# Nanobody variants against a Streptomyces STAS domain

The target was a STAS domain-containing protein from Streptomyces, possibly one domain of a longer chain. Its binding site comprised an exposed β-strand edge, the neighbouring helix, and nearby strands and loops.

Target sequence: MDATKPIVLVIAGHLTPAEVPRFYEELYERLYGELAALPDDFGAAEVICEVGGLVRPNLAAVEVLARLRLDARRRGCRVRLRGAARELRLLLDLVGLGDMAL

Starting nanobody: QVQLVETGGGLVQPGGSLRLSCTASGFTVNDYYMNWVRQAPGKGLEWLSGISGGSDSTSYADSVKGRFTISRDNAKNTLYLQMNSLQPDDTAVYFCARPSLIVAVEGSLDFEYWGQGTQVTVSS

All structures and binding effects described here were computed, not measured in a laboratory.

In the starting model, the binder's CDR3 paired with the target strand through backbone hydrogen bonds to Val8, Val10 and Ala12, while CDR1 and CDR2 lay alongside. Each variant was built on and compared with the template, meaning the best design up to that point.

## 1. S57R and E106A

Binder Ser57 hydrogen-bonded to and rested against target Glu50, while binder Glu106 lay against target Val8 and paired with its backbone. Changing both was predicted to be deleterious. No reliable pose emerged, so the contacts could not explain why.

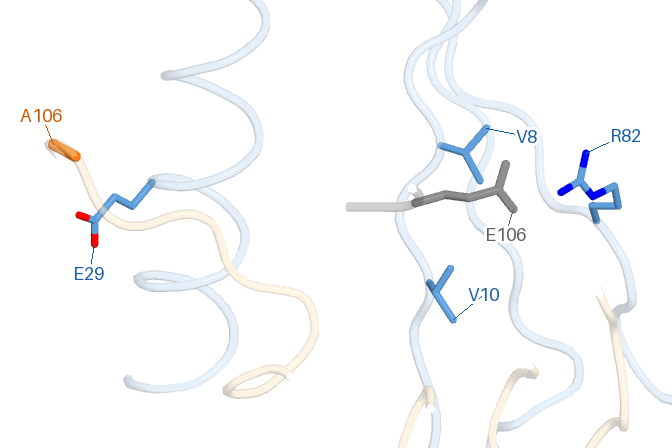
E106A overlaid on the template's pose, with the old side chain gray, the new one orange, and target Val8, Val10, Glu29 and Arg82 blue. The close-ups each come from a single predicted structure, whose polar contacts are dashed; the text counts only contacts that most of the models share.

## 2. I102T

Binder Ile102 paired with the backbone of target Ala12 and packed against Ala12, Gly13 and Phe23. Threonine was predicted to be beneficial and entered the template.

Thr102 gave up the Gly13 and Phe23 packing but added a hydrogen bond to the Ala12 backbone, and binder Ser55 gained a backbone bond to target Gly52. These polar contacts may have outweighed the lost packing.

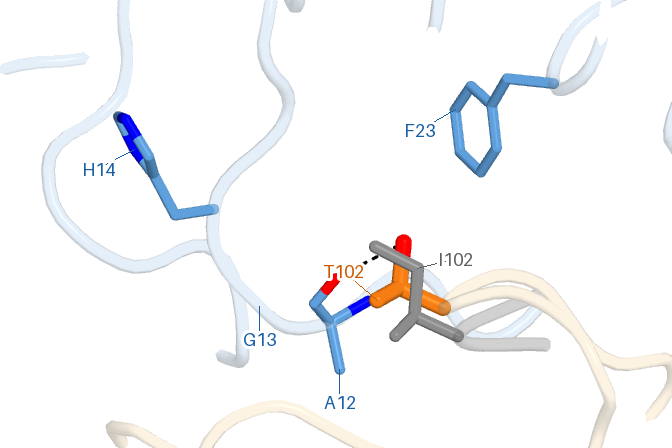
I102T beside target Ala12, Gly13, His14 and Phe23.

## 3. S52D and G53F

Binder Ser52 grazed target Val10, Ala12 and Gly53, and the binder's own Gly53 brushed target Gly52 and Gly53. The pair of changes was predicted to be deleterious.

The nanobody adopted a different pose, with Phe53 against target Gly13 and Val55 and Asp52 making little contact. The original arrangement may have had no room for the ring, or no partner for the charge.

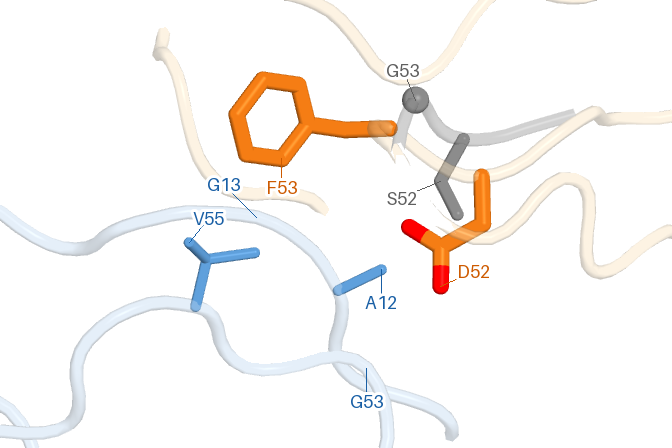
G53F and S52D near target Ala12, Gly13, Gly53 and Val55, with the old binder overlaid on the new pose.

## 4. A104S

Binder Ala104 shared a backbone hydrogen bond with target Val10. Serine here was predicted to be deleterious.

That bond survived, but packing was lost between binder Ser57, Thr102 and Val103 and target Glu50, Ala12 and Ile11, respectively. The hydroxyl apparently loosened the fit without finding a partner of its own.

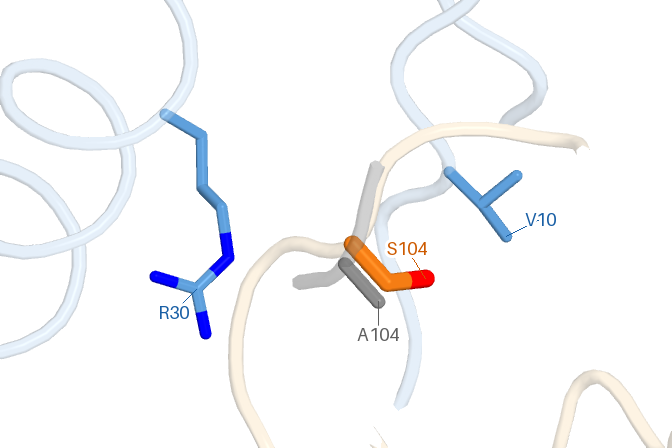
A104S with target Val10 and Arg30.

## 5. Y33G and G54N

Binder Tyr33 leaned on target Val10, whereas binder Gly54 only skimmed target Gly52 and Gly53. This variant was predicted to be strongly deleterious.

It could not be placed with confidence. Removing the aromatic cover from Val10 and crowding a glycine position in CDR2 were both plausible causes.

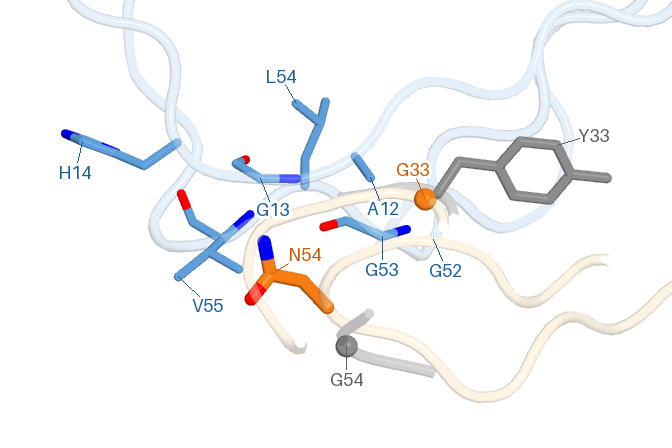
Y33G and G54N overlaid on the template's pose, near target Ala12, His14, Gly52 and Val55.

## 6. S52V and L101G

Binder Ser52 had only marginal contact with target Val10, Ala12 and Gly53, while binder Leu101 packed against target Phe23 and Glu26. Together the changes were predicted to be beneficial, and both were carried forward.

Val52 settled against target Val10 and Glu50, and Gly101 hardly reached Glu26. Binder Val103 traded packing on target Ile11 for Glu26, while binder Ser55 lost its backbone bond and Ser57 its packing. Valine may have filled a gap, or glycine may have relaxed CDR3; neither was tested alone.

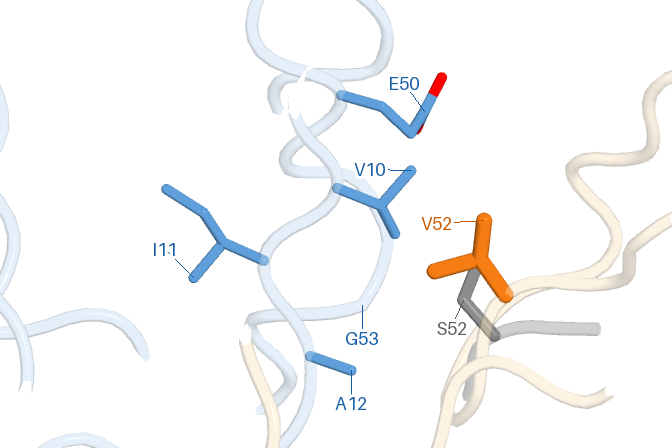
S52V among target Val10, Ile11, Ala12, Glu50 and Gly53.

## 7. A104K and D110K

Binder Ala104 paired with the target Val10 backbone, and binder Asp110 sat just within reach of target Arg30. The double lysine change was predicted to be deleterious.

Lys104 kept the pairing, but Lys110 pressed a positive charge against Arg30, suggesting repulsion. Binder Ser108 replaced Ser100 as a hydrogen-bond partner of that arginine. Binder Val103 also lost its packing on target Leu27, and binder Glu106 its salt bridge to target Arg82.

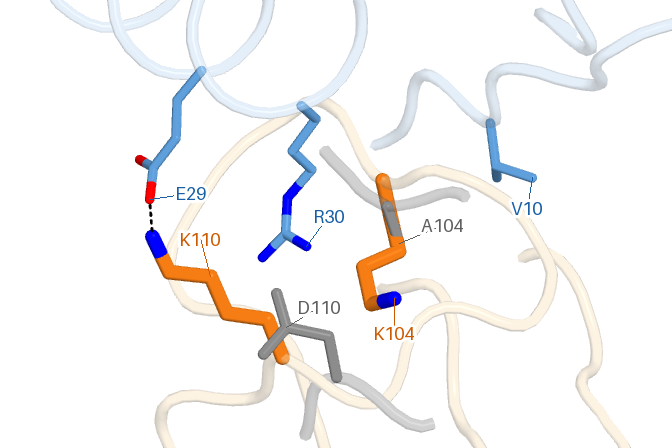
A104K and D110K with target Val10, Glu29 and Arg30.

## 8. T102W and A104S

Binder Thr102 hydrogen-bonded to and packed against target Ala12, and binder Ala104 paired with target Val10. The combination was predicted to be strongly beneficial and became the template.

Both backbone pairings remained. Trp102 spread across target Gly13, Leu15, Glu19, Arg22 and Phe23 and hydrogen-bonded to the His14 backbone. The backbones of binder Trp102 and Val103 bonded to target Glu26, and binder Asp31 engaged His14, although binder Ser100 and Glu106 lost their links to target Arg30 and Arg82.

Since A104S alone had been unfavourable on an earlier template, tryptophan probably drove the gain. Its broad ring and NH donor seemed well matched to the space between loop and helix.

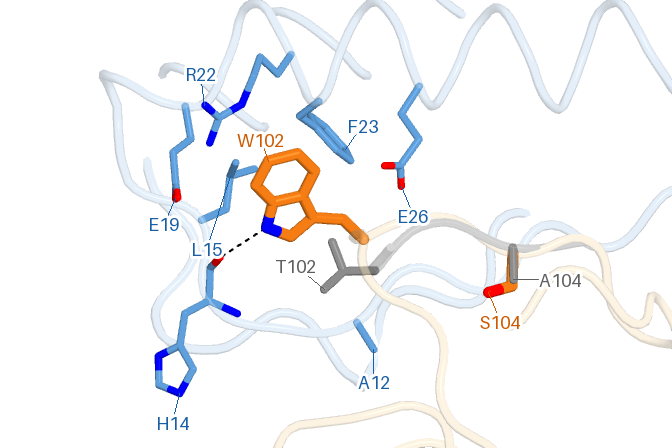
T102W and A104S with target His14, Leu15, Glu19, Arg22, Phe23 and Glu26.

## 9. W102F and V103I

Binder Trp102 lay between the target's His14 loop and the helix, and binder Val103 rested on target Phe23, Glu26, Leu27 and Arg30. These changes were predicted to be strongly deleterious.

Phe102 retained target Gly13, Glu19 and Phe23 but lost Leu15, Arg22 and the His14 bond. Ile103 added contact with target Ile11, and binder Glu106 regained its salt bridge. The smaller ring, lacking a donor, seemed the likelier cause, though isoleucine could have contributed.

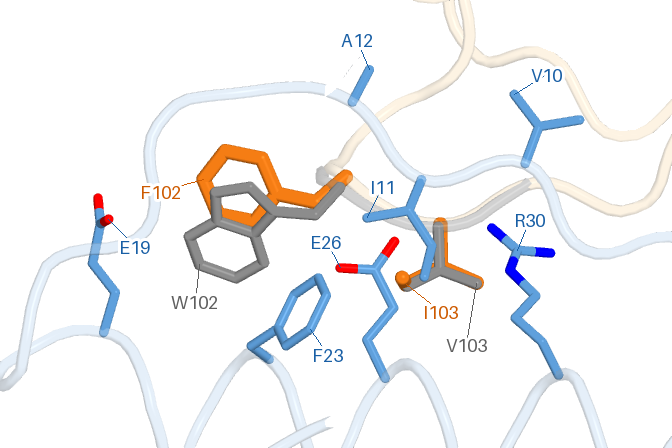
W102F and V103I beside target Ile11, Glu19, Phe23, Glu26 and Arg30.

## 10. V105D

Binder Val105 packed against Arg30 and Glu34 on the target helix. Aspartate was predicted to be strongly deleterious.

Asp105 lost that packing and put its negative charge near Glu34. Repulsion and the loss of a nonpolar surface probably both mattered, since even charged side chains have hydrocarbon stems that a valine can lean on.

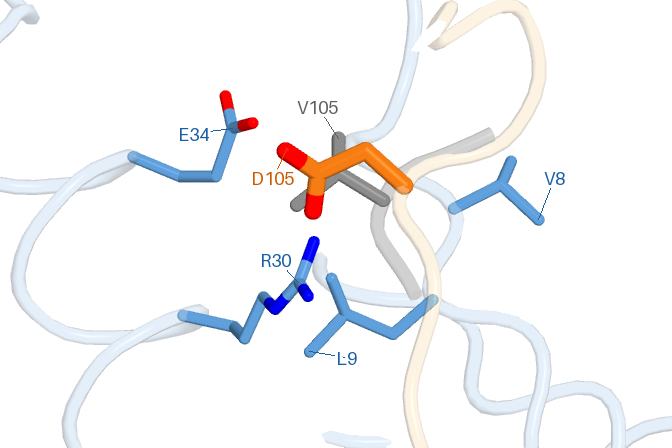
V105D near target Val8, Leu9, Arg30 and Glu34.

## 11. S57K and V103K

Binder Ser57 hydrogen-bonded to target Glu50, and binder Val103 nestled against the target helix around Phe23 and Leu27. Lysines at both positions were predicted to be strongly deleterious.

The model gave no dependable pose. Burying a charge at position 103, close to target Arg30, was a possible cause, but it could not be separated from S57K.

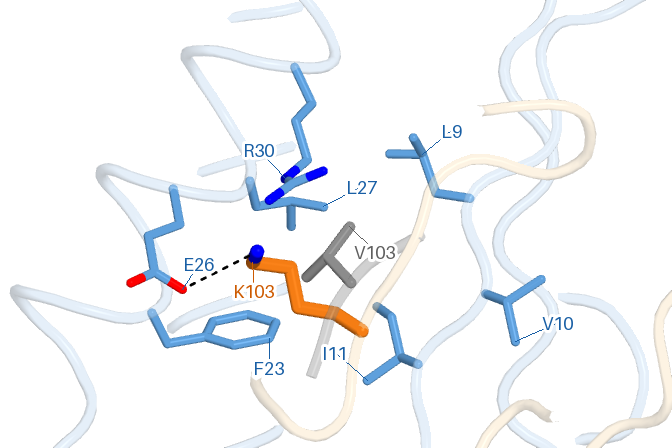
V103K with target Ile11, Phe23, Glu26, Leu27 and Arg30.

## 12. S57K and S104M

Binder Ser57 bonded to target Glu50, and binder Ser104 to the target Val10 backbone. The result was predicted to be strongly deleterious.

Lys57 scarcely touched Glu50 and formed no salt bridge despite its opposite charge. Met104 kept the backbone bond without adding packing, and binder Asp31 lost hold of target His14. The longer side chains may have fitted poorly where serines had sufficed.

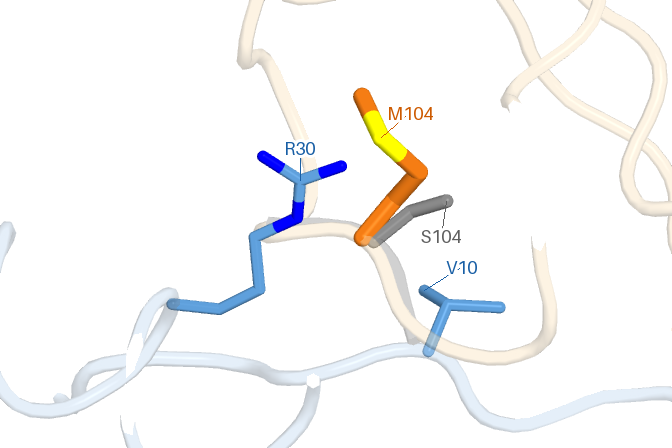
S104M beside target Val10 and Arg30.

## 13. V103T and D110S

Binder Val103 packed along the target helix, and in this template binder Asp110 formed a salt bridge with target Arg30. Replacing both was predicted to be strongly deleterious.

The pose was too uncertain to read. Chemically, threonine put a hydroxyl into a largely nonpolar spot and serine removed a complementary charge, so either could have been responsible.

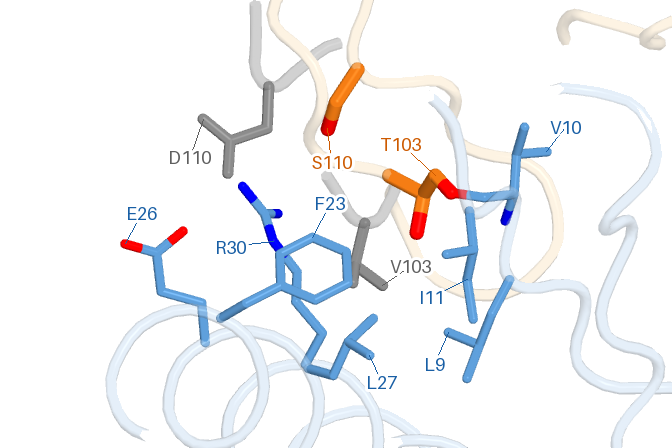
V103T and D110S with target Phe23, Glu26, Leu27 and Arg30.

## 14. Y33E and S104V

Both binder residues met target Val10, Tyr33 through packing and Ser104 through its backbone. This variant was predicted to be strongly deleterious.

Val104 preserved the pairing, but Glu33 only brushed target Val10 and Ala12. Binder Asp31 and Ser57 lost their links to target His14 and Glu50. A carboxylate was probably a poor substitute for a ring over valine, though S104V may have shared the blame.

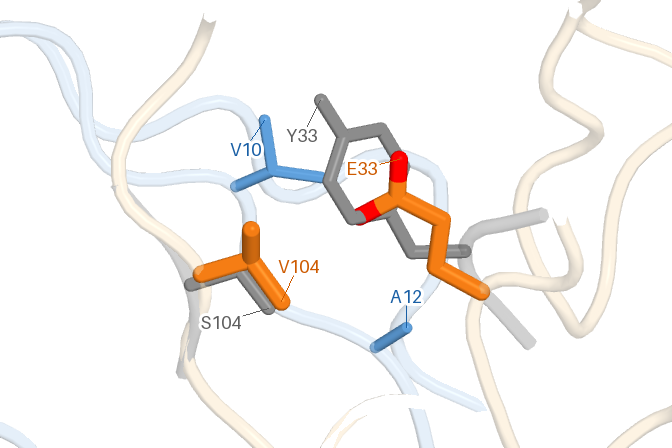
S104V and Y33E near target Val10 and Ala12.

## 15. S57A and W102S

Binder Ser57 hydrogen-bonded to target Glu50, while binder Trp102 reached from target Gly13 and Leu15 across to the helix. The two changes were predicted to be strongly deleterious.

Ala57 lost the Glu50 bond. Ser102 kept its backbone bonds but packed only against target Phe23, and binder Asp31 disengaged from target His14. Emptying the tryptophan's site likely accounted for much of the loss, although it was not tested separately.

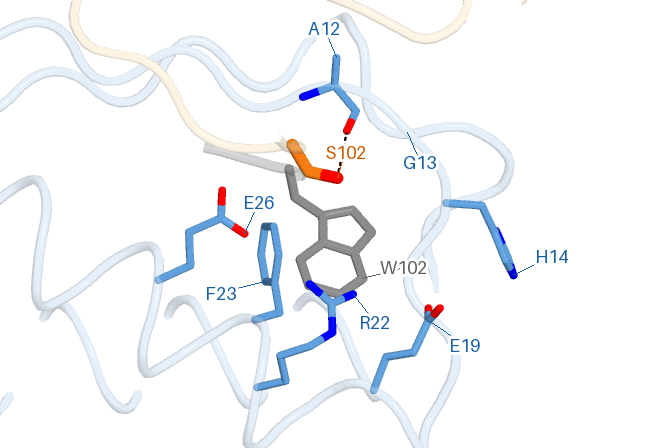
W102S among target Ala12, His14, Glu19, Arg22 and Phe23.

## 16. V103H and V105E

Between them, binder Val103 and Val105 covered target Phe23, Glu26, Leu27, Arg30 and Glu34. Their replacement was predicted to be strongly deleterious.

No trustworthy pose was obtained. Histidine may have been too bulky or polar, and glutamate may have been repelled by Glu34, as suspected for aspartate in variant 10.

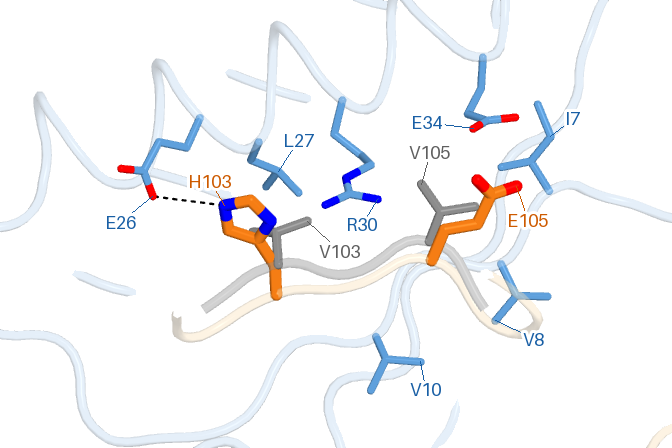
V103H and V105E with target Glu26, Leu27, Arg30 and Glu34.

## 17. Y33R and E106A

Binder Tyr33 covered target Val10, and binder Glu106 made packing and backbone contacts with target Val8. This pair was predicted to be strongly deleterious.

Arg33 and Ala106 kept those contacts, leaving no clear local explanation. Binder Asp31 and Ser57 did lose their bonds to target His14 and Glu50, as in variant 14, hinting that tyrosine helped position CDR1 and CDR2.

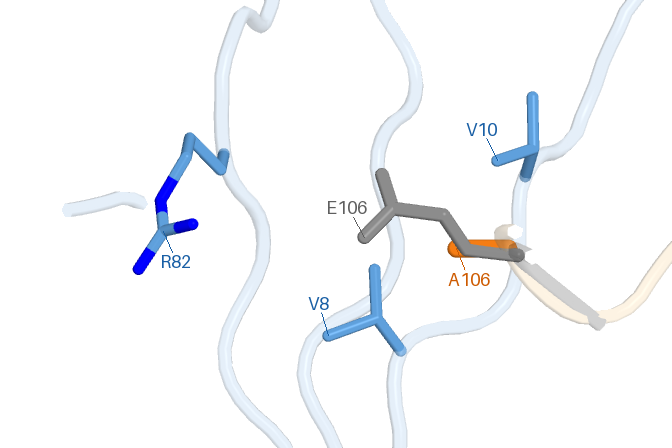
E106A beside target Val8, Val10 and Arg82.

## 18. G53H and G101D

Binder Gly53 lightly touched target Gly52 and Gly53, and binder Gly101 grazed target Ala12 and Glu26. Adding side chains at both was predicted to be strongly deleterious.

Without a confident placement, the cause remained uncertain. Histidine might have crowded the target loop, or aspartate might have been repelled by Glu26.

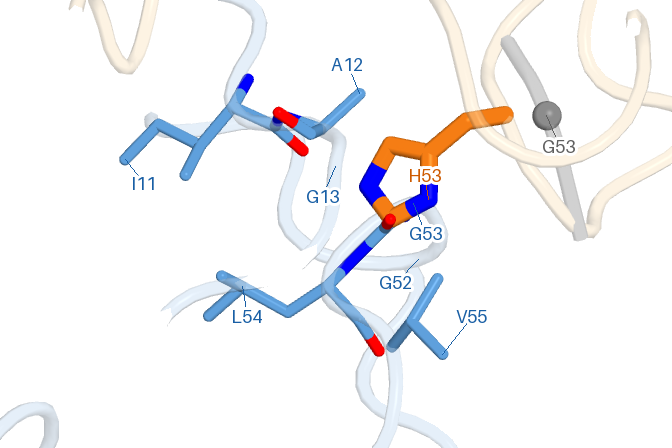
G53H overlaid on the template's pose, near target Ala12, Gly13, Gly52, Gly53 and Val55.

## The best design and what the target favoured

Variant 8 was the best design overall. It differed from the start by S52V, L101G, I102W and A104S, a combination predicted to be strongly beneficial, and its interface was modelled with confidence.

Final nanobody: QVQLVETGGGLVQPGGSLRLSCTASGFTVNDYYMNWVRQAPGKGLEWLSGIVGGSDSTSYADSVKGRFTISRDNAKNTLYLQMNSLQPDDTAVYFCARPSGWVSVEGSLDFEYWGQGTQVTVSS

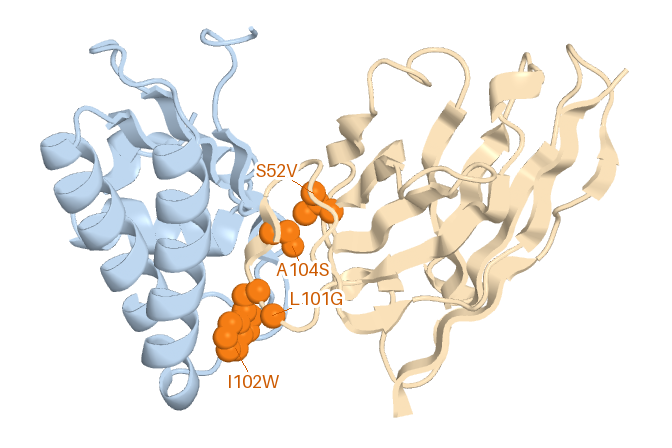
The final complex, with the target pale blue, the binder pale orange, and side chains that differ from the start as orange spheres.

The predictions favoured a CDR3 whose backbone at positions 102, 104 and 106 paired with target Ala12, Val10 and Val8. That pairing also survived in many poorer variants, so side-chain fit appeared decisive. Tryptophan served best at binder position 102, combining broad packing with a bond to the target His14 backbone. Compact, nonpolar valines at 103 and 105 suited the helix, and binder Asp110 complemented target Arg30. Position 104 stayed small in every template, with no evidence that serine improved on alanine.

Around this core, the models favoured binder Tyr33 and Val52 over target Val10, a short hydrogen-bonding Ser57 by target Glu50, Asp31 against target His14, and glycines at binder positions 53 and 101. These preferences were less certain, because they came from paired changes or, for Asp31, from contacts alone.

The predictions argued against an acid at binder position 105 and, again from paired changes, against a smaller replacement for Trp102, polar residues at 103, a positive charge at 110, loss of the ring at 33, and bulky side chains at 53, 57 or 104.